Side-chain replacements in a minibinder against a bacterial PilZ domain-containing protein

The target is a bacterial PilZ domain-containing protein.

Target sequence: MITSTKERRAFQRMIINAPVTVFQQQQVLEGVCRDLSANGMGIAVAEHQLDVSQPIRVSLATNNNLLPPFEALARIIRVLEEEDGLLLAIEFQSQA

Starting minibinder sequence: SLKEQAEEIVKEYRELAKRVIEEEGFPKEVYNSKDFYYKEENGRLVAEMEYDFNEKSEKYQRLAMLFAIIHRQMKNKILEIQKQ

Here is the predicted structure of the unmutated complex.
Amino acid sequence: MITSTKERRAFQRMIINAPVTVFQQQQVLEGVCRDLSANGMGIAVAEHQLDVSQPIRVSLATNNNLLPPFEALARIIRVLEEEDGLLLAIEFQSQA
Amino acid sequence: SLKEQAEEIVKEYRELAKRVIEEEGFPKEVYNSKDFYYKEENGRLVAEMEYDFNEKSEKYQRLAMLFAIIHRQMKNKILEIQKQ
Repeated sequence: MITSTKERRAFQRMIINAPVTVFQQQQVLEGVCRDLSANGMGIAVAEHQLDVSQPIRVSLATNNNLLPPFEALARIIRVLEEEDGLLLAIEFQSQA
Repeated sequence: SLKEQAEEIVKEYRELAKRVIEEEGFPKEVYNSKDFYYKEENGRLVAEMEYDFNEKSEKYQRLAMLFAIIHRQMKNKILEIQKQ
């Protein structure tokens, strides 16, 4: 059970480990979504050739009949180097 | 009214969250209807979700992902009704 009554907060970044596909123009990149929030994702990839100044589209399968794949346009905010790859920090664009 | 529309949207997504929990095979006690709601900030309605995922099992990590997706859908709908 959840610890205390005040531990129920507005939505924050959730730690997950789910496959995600990143699209930019003709490029397709497979990665792992490490965290997800209402505003964006952290995506681990081995390498990338994305143009960090241009938008991307992300797709994350739900594997649930009630929910279509999660898809969103986003921009790359930051690229961090890690020992075995890169972490992309992305921010979702607000679109209808 | 705008608040009545937001309440209907929140109700819709609470029902979706309940159904997702059941389809994923969790006990119904995992669902808390207060996890999805809206609030008013600076004259605007803002969608909110509160859920404390203390469990670190792979199954609860998946539920967290699904809740984030539901919340984003609800957020988009509440933003949509506030456009002129």

Every structure and every effect on binding described here is a computed prediction, not a measurement.

The first candidate makes two replacements in the starting binder, which serves as the baseline: Glu23 to Lys in the first helix and Glu50 to Asp in a loop. Glu23 rests against target Leu66, and Glu50 grazes target Ala10. In the prediction, the pair appears to have no effect on binding, so the baseline stays. Lys23 keeps the leucine contact and adds a hydrogen bond to target Asn65, while Asp50 has no lasting partner. Charge at position 23 seems to matter little.

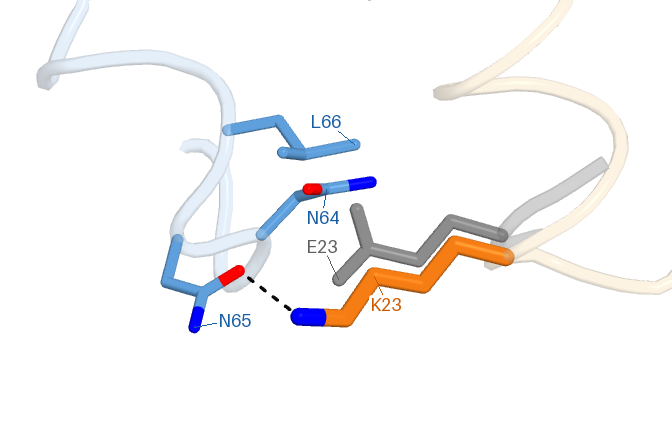
Binder Glu23 to Lys, with the old side chain in gray, the new one in orange, and target Asn64, Asn65 and Leu66 in blue. Here and below, any dashes link polar atoms that lie close in one sampled model; some don't hold up in repeat predictions, and the text doesn't count them.

The second candidate combines Leu16 to Met in the first helix with Met49 to Glu in the second strand. Leu16 contacts target Leu67, and Met49 contacts target Met14. Versus the baseline, this variant is predicted to be the weaker binder and is set aside. It cannot be placed reliably on the target. A carboxylate beside a nonpolar methionine is a plausible cause, but either replacement could be responsible.

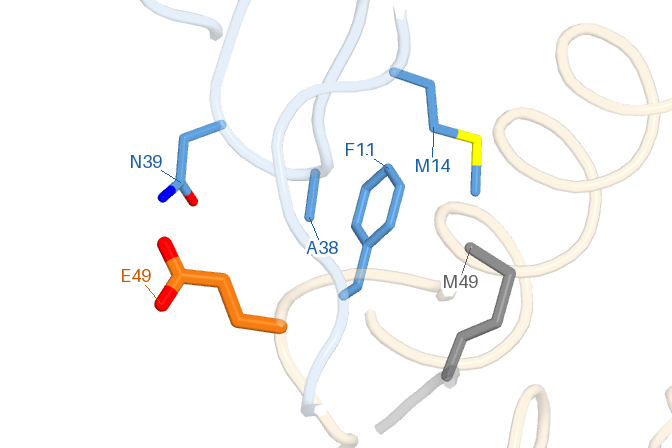
Binder Met49 to Glu, laid onto the baseline pose, with target Phe11, Met14, Ala38 and Asn39.

Glu23 to Phe puts an aromatic ring at the first-helix position that leans on target Leu66. The computed result is a hit comparable to the baseline, and the replacement is not kept. Phe23 lies against target Asn64 and Leu66, and binder Glu50 gains a salt bridge to target Arg8. Extra nonpolar surface here apparently offers little.

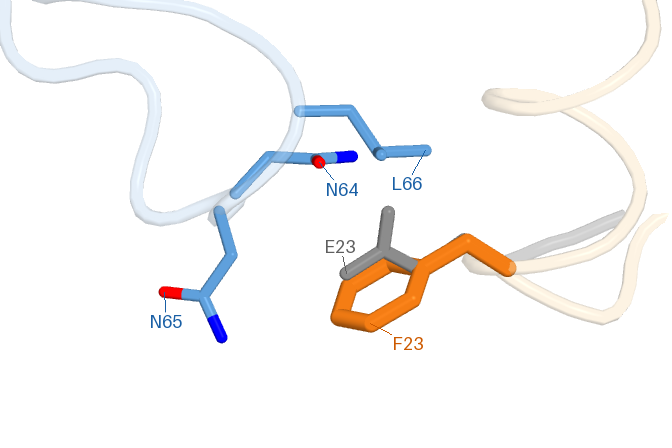
Binder Glu23 to Phe beside target Asn64, Asn65 and Leu66.

Glu50 to Asp, now on its own, shortens the loop residue that skims target Ala10. According to the prediction, this makes the binder no better or worse at holding the target, and the baseline is unchanged. Asp50 makes no consistent contact, which suggests that the original light touch contributes little.

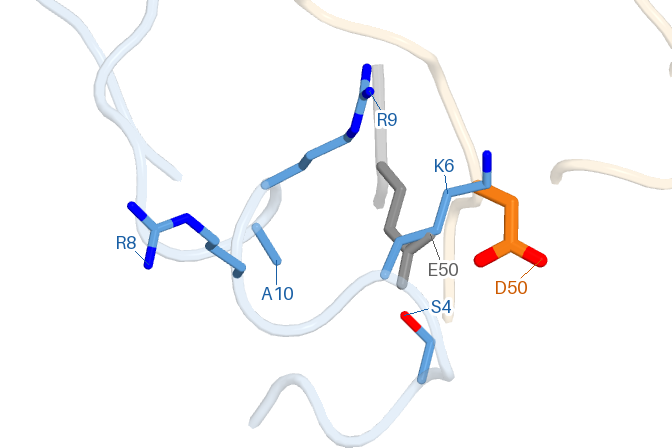
Binder Glu50 to Asp near target Arg8, Arg9 and Ala10.

The next candidate pairs Glu50 to Pro with Gln61 to Asn in the second helix. Both old residues make only glancing contacts, Glu50 with target Ala10 and Gln61 with target Ile15, Ile16 and Asn17. The pair appears to leave predicted binding as it is and is not adopted. Pro50 has no stable contact, and Asn61 hydrogen-bonds to the backbone of target Ile15. The binder shifts, its Glu55 gaining a salt bridge to target Arg8 while its Ala68 and Lys75 lose target Leu36 and Asn39, respectively. These gains and losses may cancel.

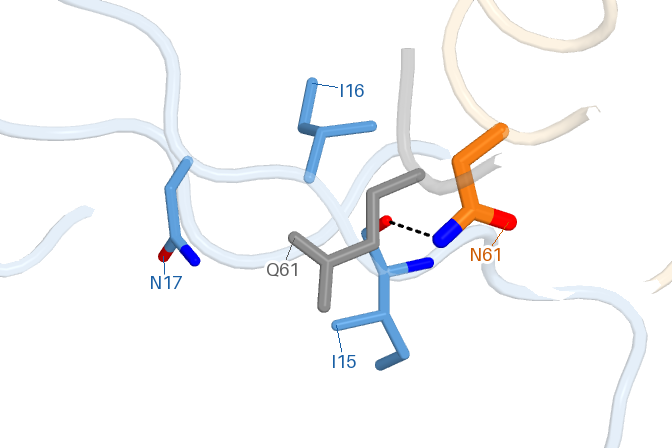
Binder Gln61 to Asn alongside target Ile15, Ile16 and Asn17.

Arg62 to Asn and His71 to Val both alter the second helix. Arg62 hydrogen-bonds to the backbone of target Thr62 and Asn63, and His71 sits against target Phe11 and Ala38. The variant is expected to bind more weakly than the baseline and is dropped. Its placement is too uncertain to assign contacts, but the shorter side chains may be unable to reach the original partners.

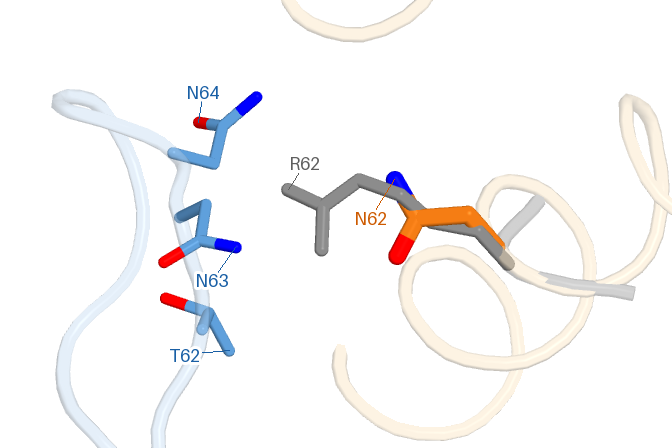
Binder Arg62 to Asn with target Thr62, Asn63 and Asn64.

Lys83 to His changes a loop residue near the binder's C terminus that brushes target Ala96. The candidate is modelled as a hit on a par with the baseline, which stays in place. His83 has no regular partner, so this position probably lies outside the working interface.

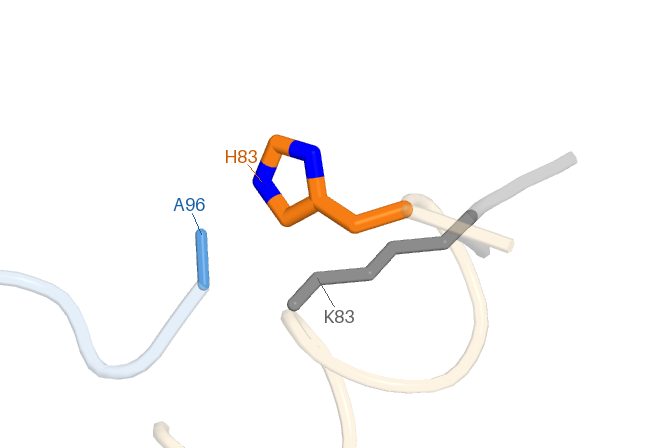
Binder Lys83 to His near target Ala96.

Val20 to His replaces a first-helix residue nestled against target Leu66 and Leu67. According to the prediction, this makes the binder far worse at holding the target, and valine is retained. No dependable bound arrangement emerges. The likely reason is that a larger, polar ring fits poorly where a compact hydrocarbon meets two leucines.

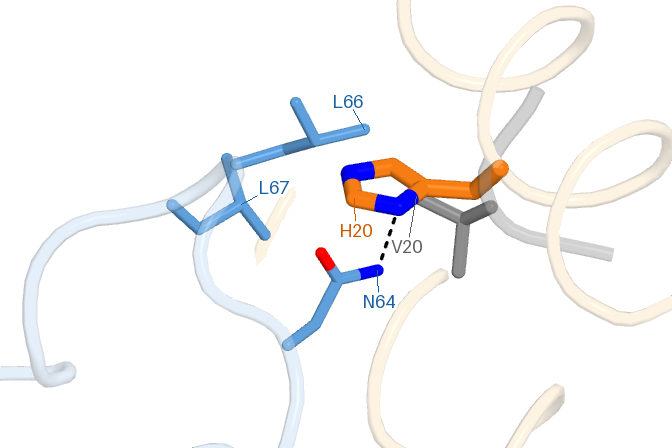
Binder Val20 to His with target Asn64, Leu66 and Leu67.

Tyr51 to Val alters a loop residue that has no persistent contact with the target. The replacement appears to improve predicted binding greatly, and this candidate becomes the baseline. Val51 presses against target Met14, and its backbone hydrogen-bonds to target Gln12. Binder Arg72 now touches target Ala38 and bonds to its backbone, while binder Lys75 trades a hydrogen bond with target Asn39 for contact with target Phe11. A small, β-branched residue favors an extended backbone and may let the loop settle closer to the target.

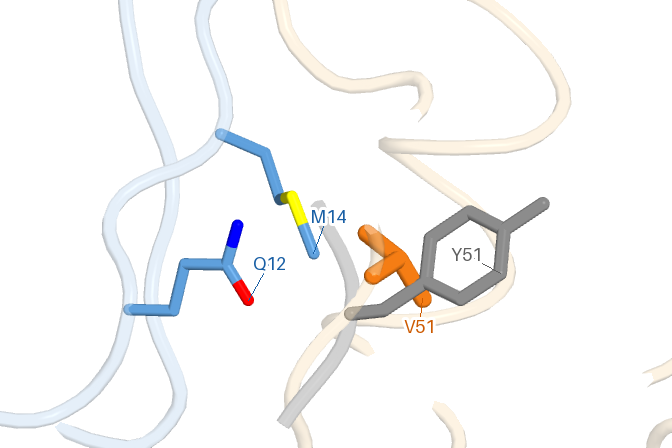
Binder Tyr51 to Val with target Gln12 and Met14.

On this baseline, Glu55 to Val in the loop is combined with Glu80 to Gln in the second helix. Glu55 lightly touches target Ile15, and Glu80 has no settled contact. The variant is predicted to be the weaker binder and is discarded. Val55 just reaches target Met14. Binder Lys34 and Asp35 engage target Arg8, and binder Met49 pairs its backbone with that of target Phe11. However, Val51 loses its bond to target Gln12, and target Ala38 loses its contact with binder His71 and its bond from binder Arg72. The lost interactions may be worth more than the new ones.

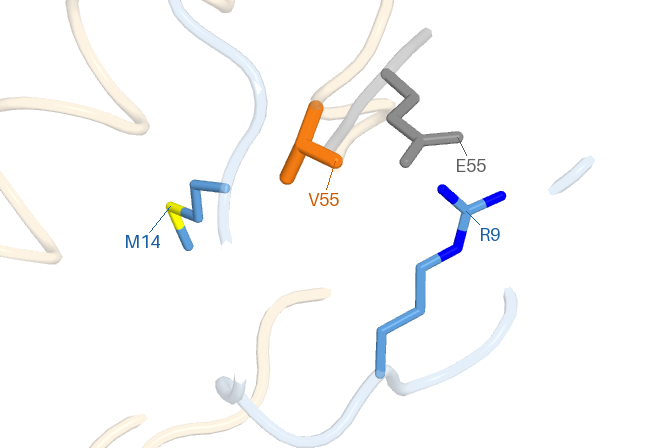
Binder Glu55 to Val with target Arg9 and Met14, the old binder laid onto the new pose.

Val20 to Leu and Met65 to Ile exchange one hydrophobic residue in each helix. Val20 meets target Leu66 and Leu67, while Met65 meets target Ile16 and Leu60. The computed result is a far weaker hit than the baseline, and neither replacement is kept. There is no trustworthy pose to inspect. Since both sites remain nonpolar, shape probably matters at one or both.

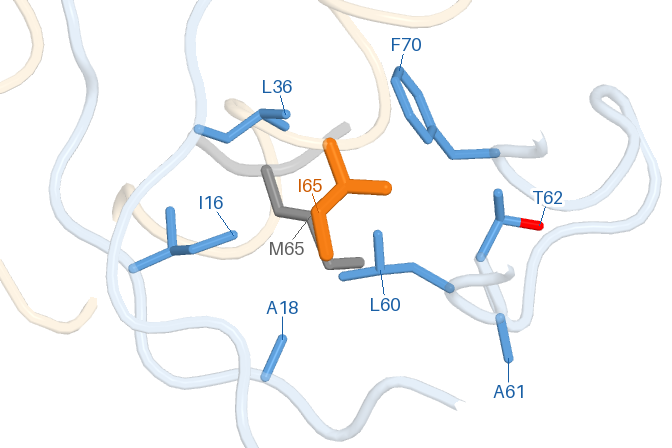
Binder Met65 to Ile among target Ile16, Leu36, Leu60 and Phe70.

Gln61 to Ser and Glu80 to Val both fall in the second helix. In the present baseline Gln61 lies against target Ile16, while Glu80 has no fixed partner. According to the prediction, the pair makes the binder worse at holding the target, so the baseline stands. Ser61 only skims target Ile15, Ile16 and Asn17, and Val80 remains unengaged. Reduced contact may contribute, as may the lower helix propensity of both new residues.

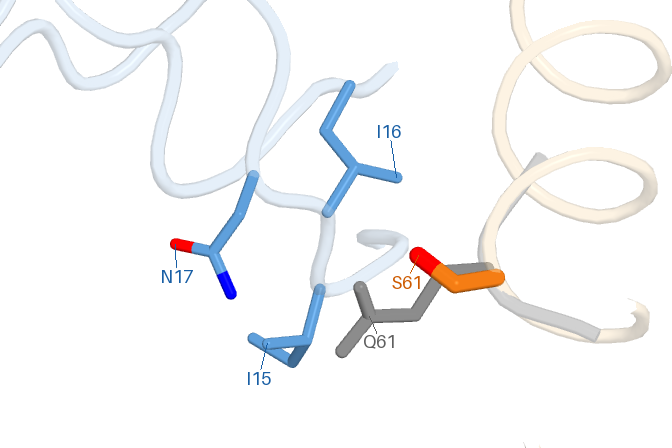
Binder Gln61 to Ser alongside target Ile15, Ile16 and Asn17.

Another second-helix candidate joins Met65 to Phe with Arg72 to Tyr. Met65 contacts target Ile16 and Leu60. Arg72 lies across target Ala38, Phe70 and Phe92 and hydrogen-bonds to the backbone of target Ala38 and Gln93. The pair appears to impair predicted binding severely and is not carried forward. Phe65 touches target Ile16, Leu36 and Leu60, and Tyr72 touches target Phe70, Ala72 and Phe92. The binder shifts: its Ala64 gains target Phe11, but its Met49 and Val51 leave target Met14, and the bond to target Gln12 breaks. One or both rings may lever the strand and loop away.

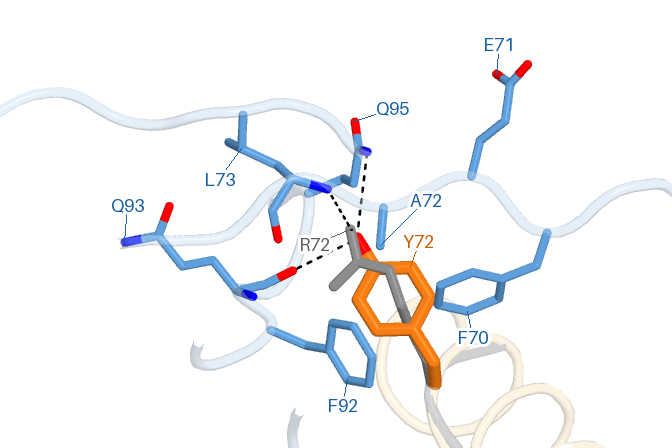
Binder Arg72 to Tyr with target Phe70, Ala72, Phe92 and Gln93, the old binder laid onto the new pose.

Glu23 to Leu and Glu24 to Gln remove adjacent charges from the first helix. Here Glu23 hydrogen-bonds to target Asn65 and touches target Leu66, while Glu24 hydrogen-bonds to target Asn64. Versus the baseline, this variant is expected to be much the weaker binder and is set aside. Its bound position is unresolved. Position 23 tolerates Lys and Phe in the starting design, so suspicion falls on the loss of the Glu24 carboxylate, although that replacement is not isolated.

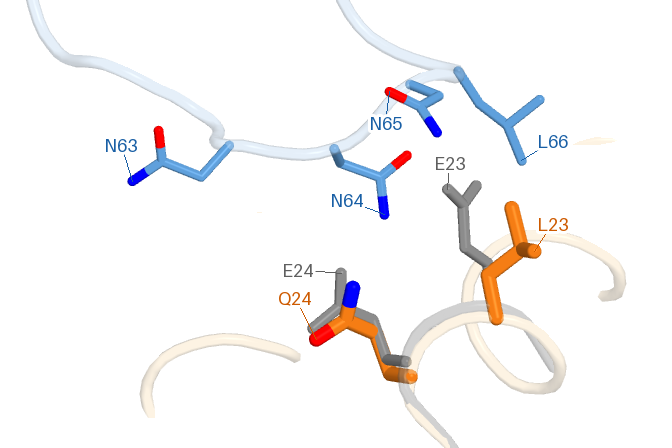
Binder Glu23 to Leu and Glu24 to Gln, laid onto the baseline pose, with target Asn64, Asn65 and Leu66.

Val51 to Gly in the loop comes with Gln61 to Ile in the second helix. Val51 bonds to target Gln12 and touches target Met14, and Gln61 contacts target Ile16. The candidate is modelled as a weaker hit, and the baseline is retained. Ile61 still meets target Ile16, but Gly51 now pairs its backbone with that of target Arg9. In the shifted pose, binder Met49 moves from target Met14 to Phe11 and binder Asp35 pairs with target Arg8, while binder Ala68 and His71 lose target Leu36 and Ala38. Flexible glycine, with no side chain to anchor it, may let the loop slip.

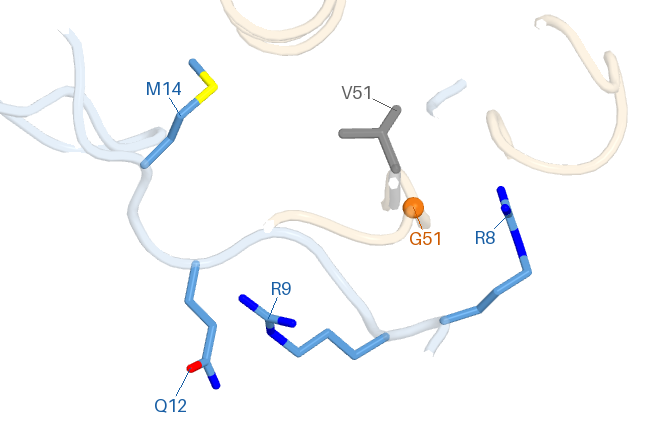
Binder Val51 to Gly with target Arg8, Arg9, Gln12 and Met14.

Arg72 to Tyr is next made alone, replacing the second-helix arginine that bonds to the target backbone and covers target Ala38, Phe70 and Phe92. According to the prediction, it makes the binder better at holding the target, and it enters the baseline. Tyr72 covers the same residues without those bonds, and binder Lys75 gains hydrogen bonds to target Asn39 and the backbone of target Ala38. An aromatic ring plausibly suits the two phenylalanines. This result also implicates Phe65, alone or together with the tyrosine, in the earlier pair's large predicted loss.

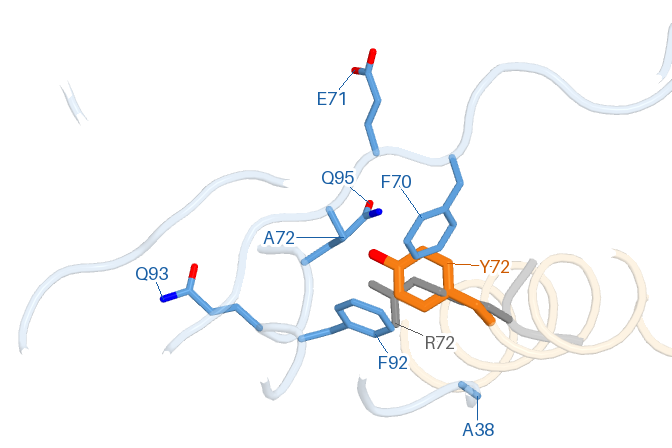
Binder Arg72 to Tyr with target Ala38, Phe70, Phe92 and Gln93.

Lys39 to Arg in the first strand and Leu79 to Glu in the second helix change residues without sustained target contacts. The pair appears to improve predicted binding, and both join the baseline. Arg39 grazes target Arg8 and Arg9, and Glu79 finds no regular partner. Binder Val46 gains contact with target Phe11 and binder Glu50 forms a salt bridge with target Arg9, while Lys75 loses its new hydrogen bonds. The replaced residues' own contacts do not explain the gain.

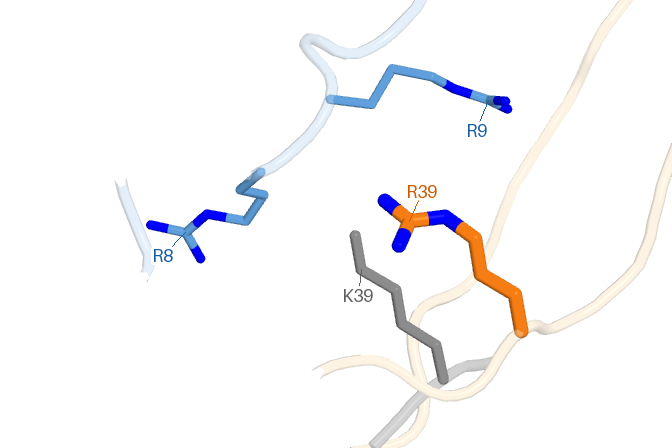
Binder Lys39 to Arg near target Arg8 and Arg9.

Glu23 to Ser and Ala64 to Ser place a serine in each helix. Glu23 bonds to target Asn65 and touches target Leu66, and Ala64 abuts target Met14. This variant is predicted to be the stronger binder and becomes the baseline. Ser23 hydrogen-bonds to target Asn64, Ser64 keeps the methionine contact, and the salt bridge from binder Glu50 disappears. A short polar residue may suit the target's asparagine-rich loop, but the credit cannot be divided between the serines.

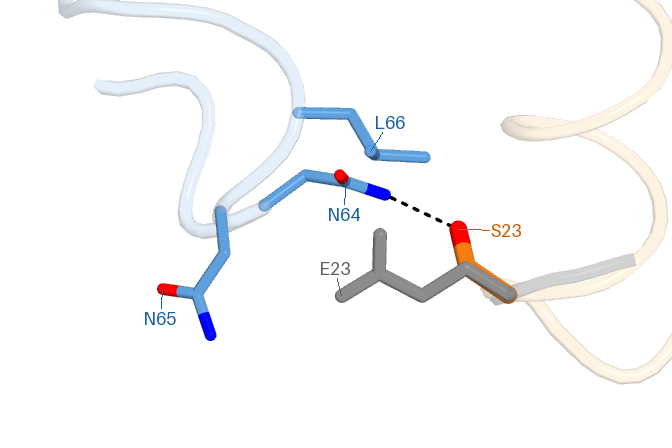
Binder Glu23 to Ser beside target Asn64, Asn65 and Leu66.

Tyr72 to Trp enlarges the second-helix ring that rests on target Ala38, Phe70 and Phe92. The computed result is a weaker hit than the baseline, so tyrosine stays. Trp72 keeps those partners and adds target Ala72, and binder Gln61 gains contact with target Ile16. The contacts do not account for the decline, though the larger ring may fit less comfortably.

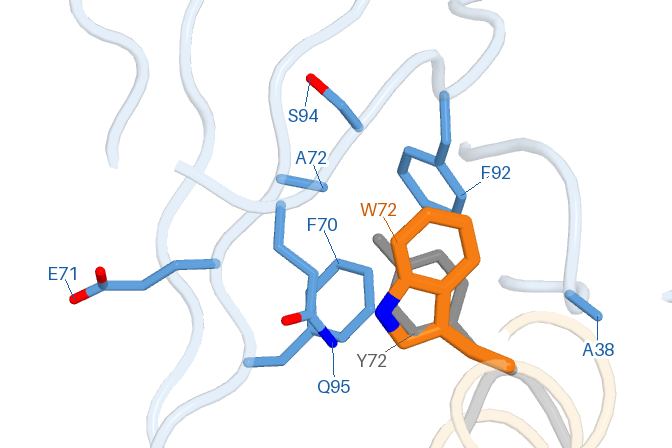
Binder Tyr72 to Trp with target Ala38, Phe70, Ala72 and Phe92.

The highest-ranked design carries Glu23 to Ser, Lys39 to Arg, Tyr51 to Val, Ala64 to Ser, Arg72 to Tyr and Leu79 to Glu. Its interface is confidently modelled, and it is predicted to bind far better than the starting design.

Its sequence is: SLKEQAEEIVKEYRELAKRVIESEGFPKEVYNSKDFYYREENGRLVAEMEVDFNEKSEKYQRLSMLFAIIHYQMKNKIEEIQKQ

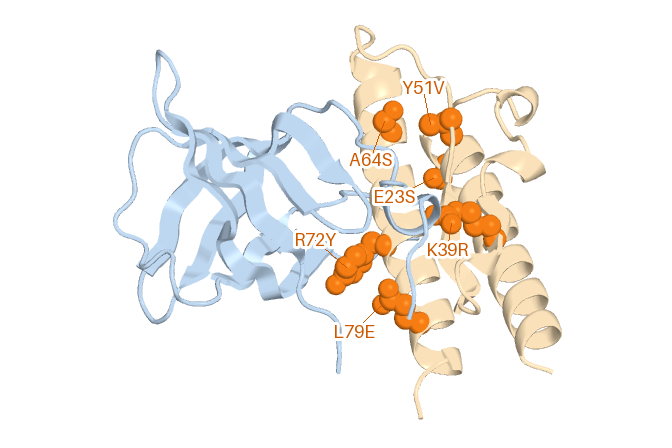
The whole final complex, with the target in pale blue, the binder in pale orange and the side chains that differ from the start as orange spheres.

Against this target, the predictions favor closely fitted nonpolar contacts bordered by hydrogen bonds. The binder's second helix carries much of the interface, with Met65 against target Ile16 and Leu60, Ala68 against target Leu36, Ile69 against target Phe70, and His71 and Lys75 against target Phe11 and Ala38. At binder position 72, tyrosine is preferred to arginine or tryptophan. Valine is favored at binder position 51, where it bonds through its backbone to target Gln12 and joins Met49 and a small residue at 64 around target Met14.

At the target's loop, the favored design covers target Leu66 and Leu67 with a compact Val20, helped by the binder's own Arg19, Leu66 and Ile70. Binder Ser23, Glu24 and Arg62 supply the neighboring hydrogen bonds. Binder positions 23, 50 and 83 tolerate some variation.

The predictions disfavor histidine at binder position 20. Less certainly, because the evidence comes from paired replacements, they argue against leucine at 20, branched or aromatic residues at 65, an acid at 49, glycine at 51, loss of the charge at 24, and shortening at 62 or 71. They also disfavor gaining new contacts at the expense of the hold on target Gln12 and Met14.